# Reading a nanobody interface, mutation by mutation

The starting design is a 120-residue nanobody with no settled position on its target, a DUF6965 domain-containing protein from Bacteroidaceae. Every structure and binding outcome here comes from computation, and none from experiment.

Target sequence: MKKIEKKVYTVEEVDELKKWFDNQTLPQSMQINSSAYSPDLKDTVAMLFEQAYICCNNPKMQGCLLLLENIKKNLEEKKGIE

Starting design: DVQLVESGGGLVQAGGSLGLSCAASGTIYFIQGVGWYRQAPGKQREMVATSSYNGSTDYADSAKGRFTISRDNAKNTVYLQMNSLKPEDTAVYYCNYKTLDEDLRKIDYWGQGTQVTVSS

Residues are numbered sequentially along each chain, without an antibody numbering scheme. CDR1, CDR2 and CDR3 are the nanobody's three variable loops. Each variant is built on, and compared with, the current lead: the best design up to that point.

## 1. Lys106 to Ser

The binder's Lys106, in CDR3, has no known partner while the pose is uncertain. What happens when this long, positive side chain becomes a small, polar serine?

Predicted affinity hardly moves. The pose stays uncertain, and the starting design remains the current lead.

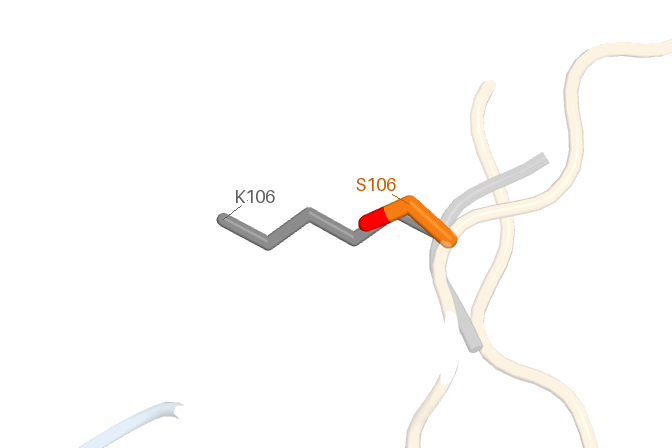
Lys106 to Ser, with the old side chain gray and the new one orange; target residues, blue in these close-ups, are too distant to appear here. Here and below, any dashes link polar atoms that lie close in one sampled model; the text goes by what most predictions agree on, which may be fewer bonds.

## 2. Tyr29 to Val

In CDR1, the binder's Tyr29 likewise has no reliable contacts. How does a compact valine compare with its aromatic ring?

Computed binding is about the same. With the nanobody still unplaced, this says little about the ring's role, and tyrosine stays.

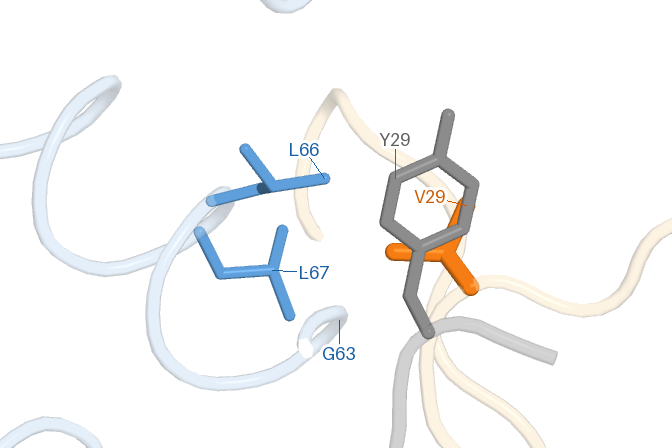
Tyr29 to Val, beside the target's Gly63, Leu66 and Leu67.

## 3. Phe30 to Tyr

The next CDR1 residue, Phe30, also lacks defined partners. What does adding a hydroxyl to its ring do?

The mutation is predicted to impair binding and is dropped. Burying an unpaired hydroxyl can be costly, but the pose is too doubtful to confirm that explanation.

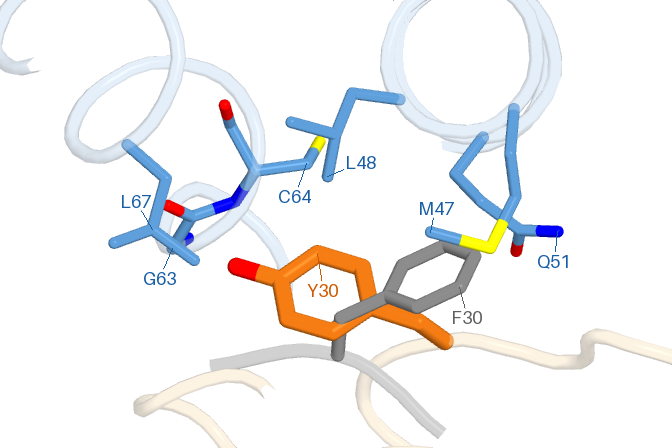
Phe30 to Tyr, near the target's Met47, Leu48, Gln51 and Leu67.

## 4. Leu104 to Phe

The binder's Leu104 is a hydrophobic CDR3 residue whose contacts are undetermined. How does a larger, flatter phenylalanine fare?

Predicted affinity decreases, so leucine stays. No dependable pose emerges to show why.

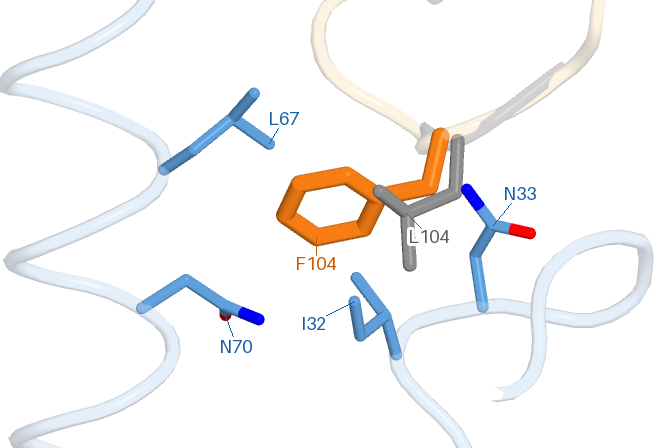
Leu104 to Phe, with the old binder laid onto the new pose near the target's Ile32, Asn33, Leu67 and Asn70.

## 5. Leu104 to Ala

What if the same unplaced leucine is trimmed to alanine, leaving only a methyl group?

Computed binding is essentially unchanged, and the current lead stands. In this unsettled complex, losing bulk here seems easier to tolerate than adding it.

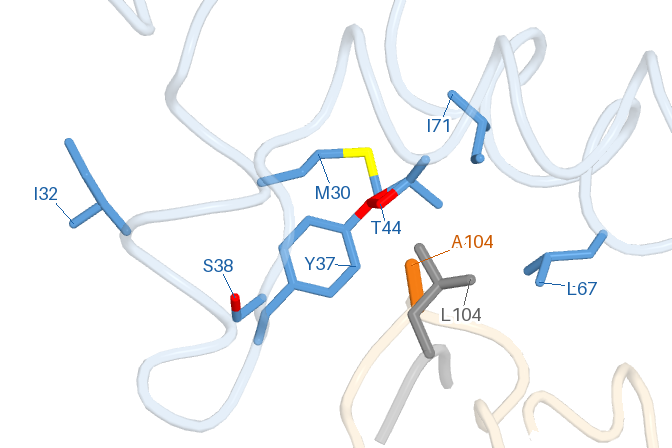
Leu104 to Ala, among the target's Met30, Ile32, Ser38, Leu67 and Ile71.

## 6. Leu104 to Arg

Arginine would give this CDR3 position length and positive charge. How does it compare with leucine?

It is computed to be unfavorable and is discarded. Both larger replacements fare worse than alanine, which hints at a size limit, although no trustworthy contacts support the idea.

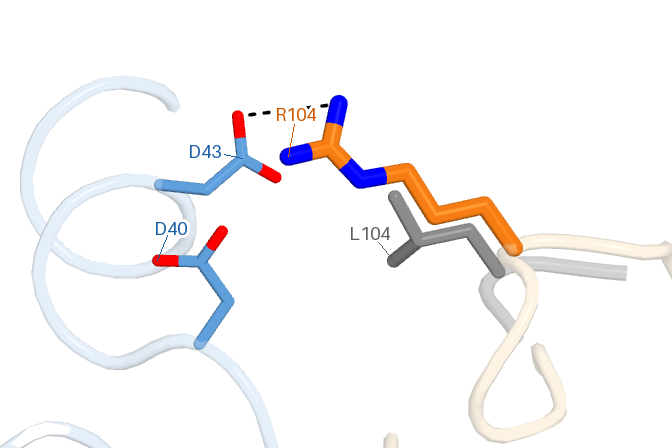
Leu104 to Arg, with the old binder laid onto the new pose near the target's Asp40 and Asp43.

## 7. Phe30 to Ile

Back in CDR1, Phe30 still has no assigned contacts. What follows from swapping its ring for isoleucine, which branches right beside the backbone?

Computed binding goes down, and phenylalanine is retained. The pose remains unresolved, but a smaller hydrophobic side chain is apparently not enough in itself.

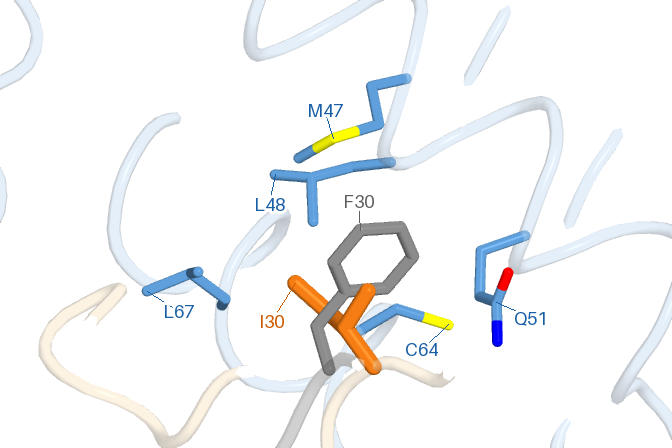
Phe30 to Ile, near the target's Met47, Leu48, Cys64 and Leu67.

## 8. Phe30 to Val

Valine branches like isoleucine but is one carbon smaller. What does it do in place of Phe30?

It is expected to reduce affinity and is set aside. Early branching may suit this position poorly, though there is no reliable structure to check.

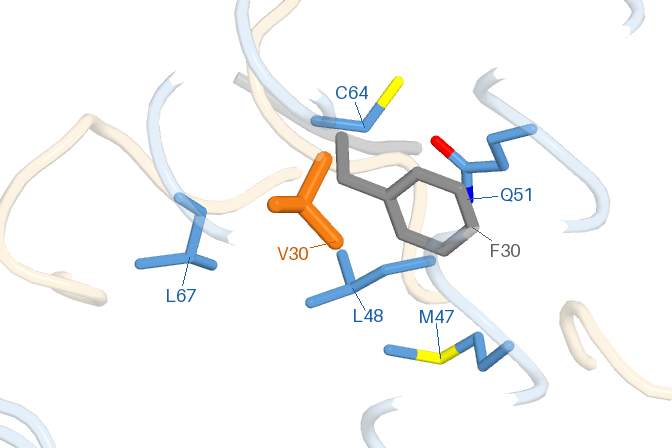
Phe30 to Val, near the target's Met47, Leu48, Cys64 and Leu67.

## 9. Asp103 to Glu

The binder's Asp103, in CDR3, has no established partners. Does it matter if glutamate carries the same negative charge one carbon farther out?

Predicted affinity stays about level, and the pose is no clearer. The starting design is still the current lead.

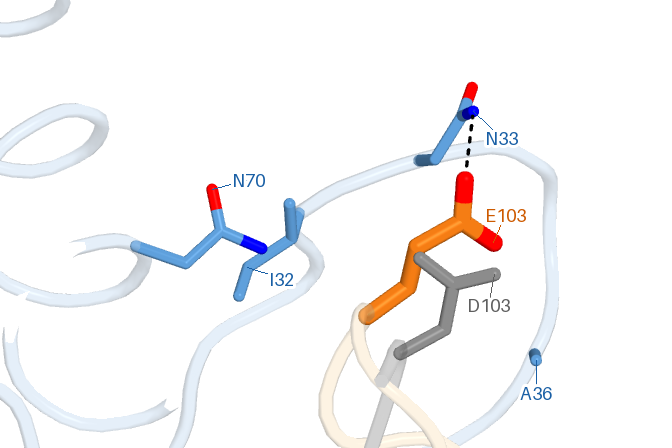
Asp103 to Glu, near the target's Ile32, Asn33, Ala36 and Asn70.

## 10. Phe30 to Leu

Leucine is an isomer of isoleucine that branches one carbon farther from the backbone. How does it perform in place of the unanchored Phe30?

Predicted affinity increases sharply, and this variant becomes the current lead. The nanobody now adopts a defined pose, with Leu30 resting against Met47 and Leu48 on a target helix.

Hydrophobic side chains suit these neighbors, but shape probably decides among them. Leucine may fit where aromatic rings are too bulky and where isoleucine and valine branch too early.

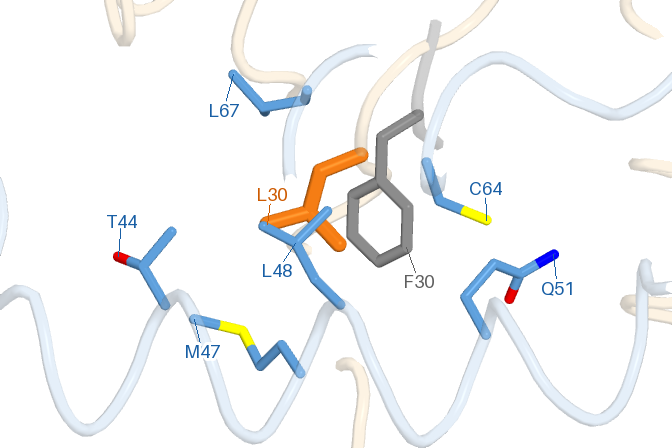
Phe30 to Leu, among the target's Thr44, Met47, Leu48, Gln51, Cys64 and Leu67.

## 11. Glu102 to Ile

In the current lead, Glu102 of CDR3 forms a hydrogen bond through its backbone to the target's Asn70. What happens when its acidic side chain becomes isoleucine?

The mutation is predicted to improve binding and joins Leu30 in the current lead. Ile102 keeps the hydrogen bond and now lies against the target's Leu66, Leu67 and Asn70. The likely benefit is that a nonpolar side chain covers two leucines that offer nothing to a charge.

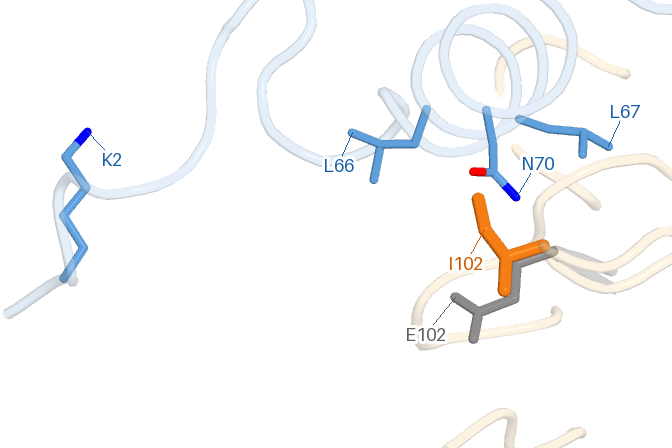
Glu102 to Ile, with the target's Lys2, Leu66, Leu67 and Asn70.

## 12. Lys106 to Trp

The binder's Lys106 now leans on Tyr37 in the target. How does the broad ring system of tryptophan do there?

Computed binding goes down, so lysine stays. Trp106 meets the target's Pro39 instead of Tyr37, and the binder's Leu100 also reaches Pro39. Flexible lysine may be easier to accommodate, but the contacts alone do not explain the decline.

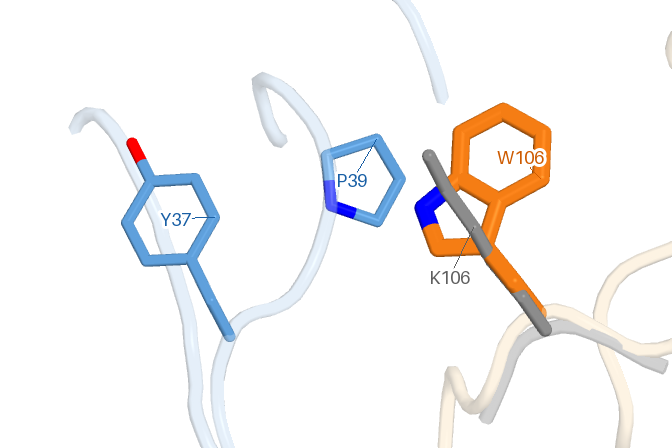
Lys106 to Trp, beside the target's Tyr37 and Pro39.

## 13. Leu30 to Phe

The binder's Leu30 sits against the target's Met47 and Leu48. With Ile102 present, what does restoring phenylalanine do?

Predicted affinity decreases steeply, and leucine is kept. Phe30 touches both residues and Gln51 too, but the binder's Leu104 loses contact with the target's Met30. The ring may shift the nanobody enough to loosen CDR3, so an added local contact can come at a cost elsewhere.

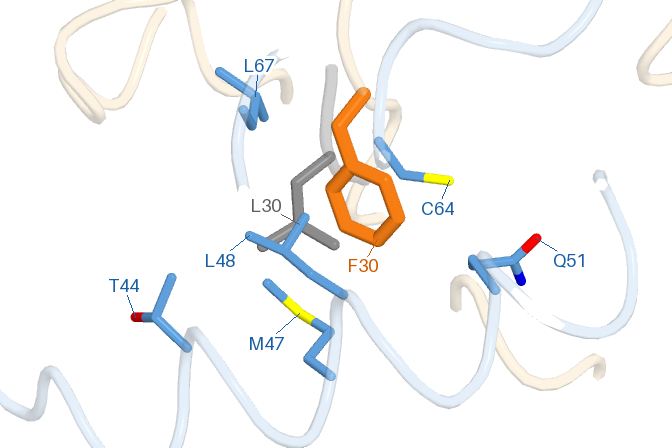
Leu30 to Phe, among the target's Thr44, Met47, Leu48, Gln51, Cys64 and Leu67.

## 14. Gln32 to Pro

In CDR1, Gln32 only grazes the target's Tyr37 and Met47. What comes of replacing it with proline, whose ring restricts the backbone?

This is expected to enhance affinity, and the current lead takes on Pro32. Proline sits firmly against Met47, while the binder's Leu100 gains contact with the target's Pro39. The nonpolar ring probably suits methionine and may also steady the loop. The Leu100 contact is unlikely to be the whole explanation, since it also appears with Trp106.

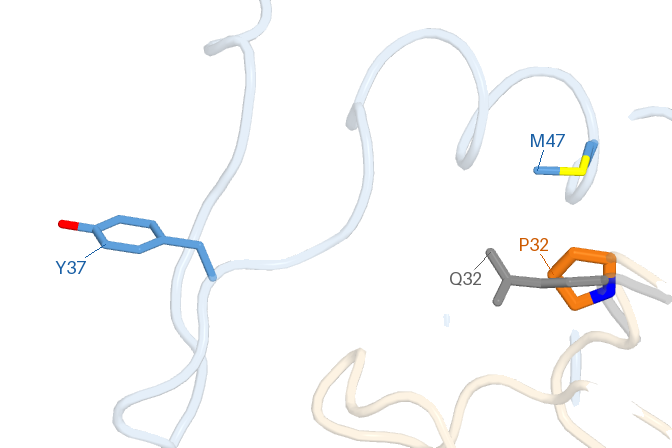
Gln32 to Pro, next to the target's Tyr37 and Met47.

## 15. Asp101 to Val

The binder's Asp101, in CDR3, just brushes the target's Leu67. What is the effect of a hydrophobic valine here?

The mutation is computed to be unfavorable, and aspartate remains. Val101 makes the same faint contact, so it seems to bury little in return for the lost charge. Aspartate might support the loop's shape, but the contacts leave the cause open.

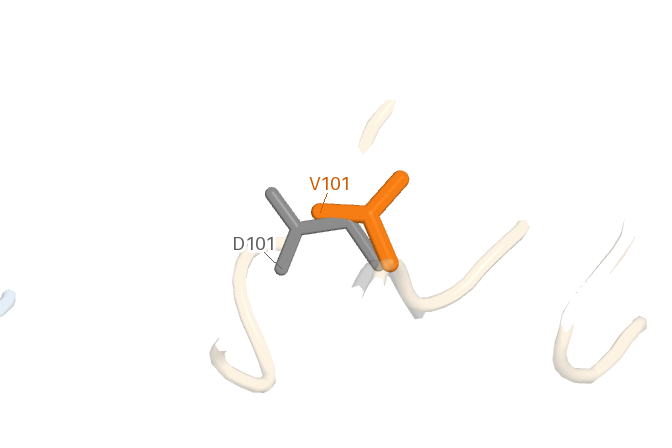
Asp101 to Val, with no target residue near enough to be drawn.

## 16. Asp103 to Met

The binder's Asp103 lies against Ile32 and Asn33 in a target loop. How does a longer, uncharged methionine compare?

Predicted affinity decreases, leaving the current lead as it is. Met103 touches the same two residues, so no lost partner accounts for this. A polar group may be preferable beside Asn33, consistent with glutamate's neutral result in the starting design.

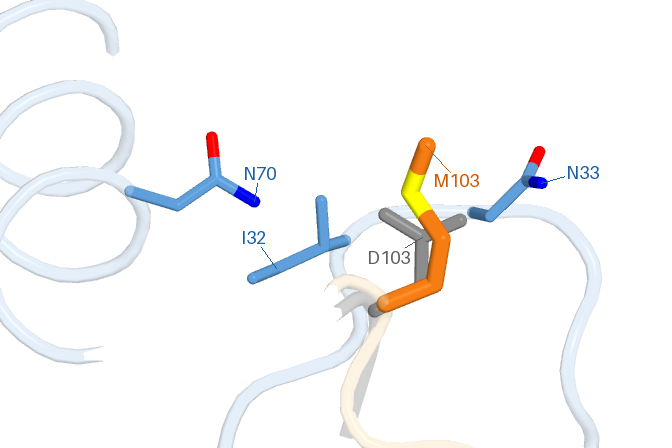
Asp103 to Met, near the target's Ile32, Asn33 and Asn70.

## 17. Asp103 to Trp

What if tryptophan takes the place of Asp103 against the target's Ile32 and Asn33?

It is predicted to impair binding and is not adopted. Trp103 loses Asn33 and only skims Ile32. Like methionine, it removes the charge, and its bulk seems to fit this loop poorly.

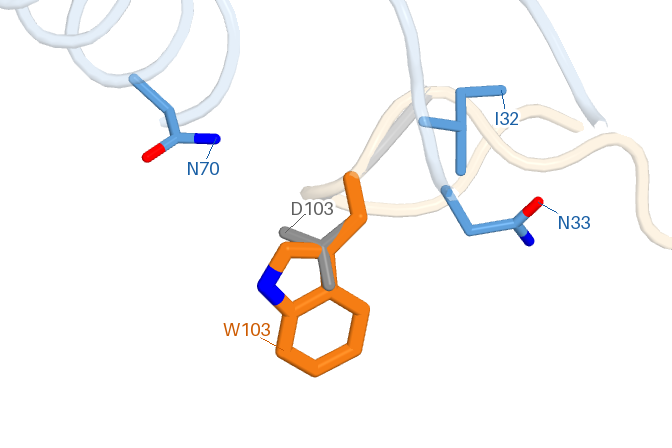
Asp103 to Trp, near the target's Ile32, Asn33 and Asn70.

## What the predictions favor

The best design carries Phe30 to Leu, Gln32 to Pro and Glu102 to Ile. Its predicted binding is far better than at the start, although the modelled interface is only moderately certain.

Final design: DVQLVESGGGLVQAGGSLGLSCAASGTIYLIPGVGWYRQAPGKQREMVATSSYNGSTDYADSAKGRFTISRDNAKNTVYLQMNSLKPEDTAVYYCNYKTLDIDLRKIDYWGQGTQVTVSS

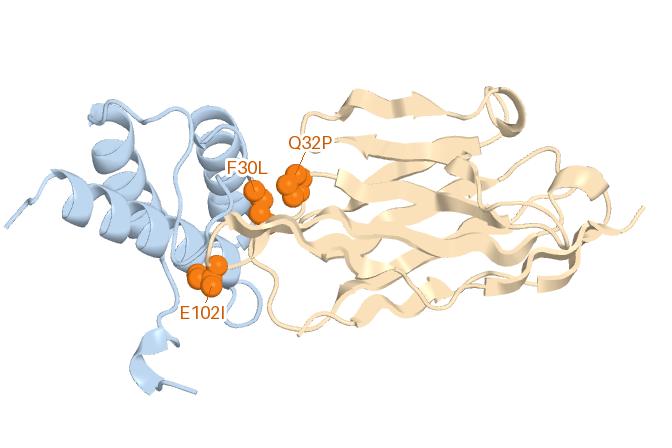
The whole final complex, with the target pale blue, the binder pale orange and the side chains that differ from the start as orange spheres.

The predictions favor well-shaped nonpolar side chains on the target's helices. Binder position 30 matters most, with leucine against the target's Met47 and Leu48. Proline at 32 adds cover on Met47. Isoleucine at 102 covers the target's Leu66 and Leu67 while its backbone bonds to Asn70.

Unchanged binder residues complete the modelled interface. Tyr29 meets the target's Gly63, Leu66 and Leu67, and Leu104 nestles among Met30, Ile32, Ser38, Leu67 and Ile71. Their replacement by smaller residues was neutral, but was tested only before the pose settled. The binder's Leu100 and Lys106 both rest on the target's Pro39. Tyr53 in CDR2 touches the target's Met47 and Glu50 and hydrogen-bonds to Gln51, as does the backbone of framework Asn73; neither binder residue was varied.

The predictions argue against aromatic or early-branching residues at binder position 30, phenylalanine or arginine at 104, and tryptophan at 106. They also prefer aspartate at 101 and 103 to the hydrophobic replacements tried. Added hydrophobicity is favored where it fits closely against nonpolar target surface, rather than throughout the loops.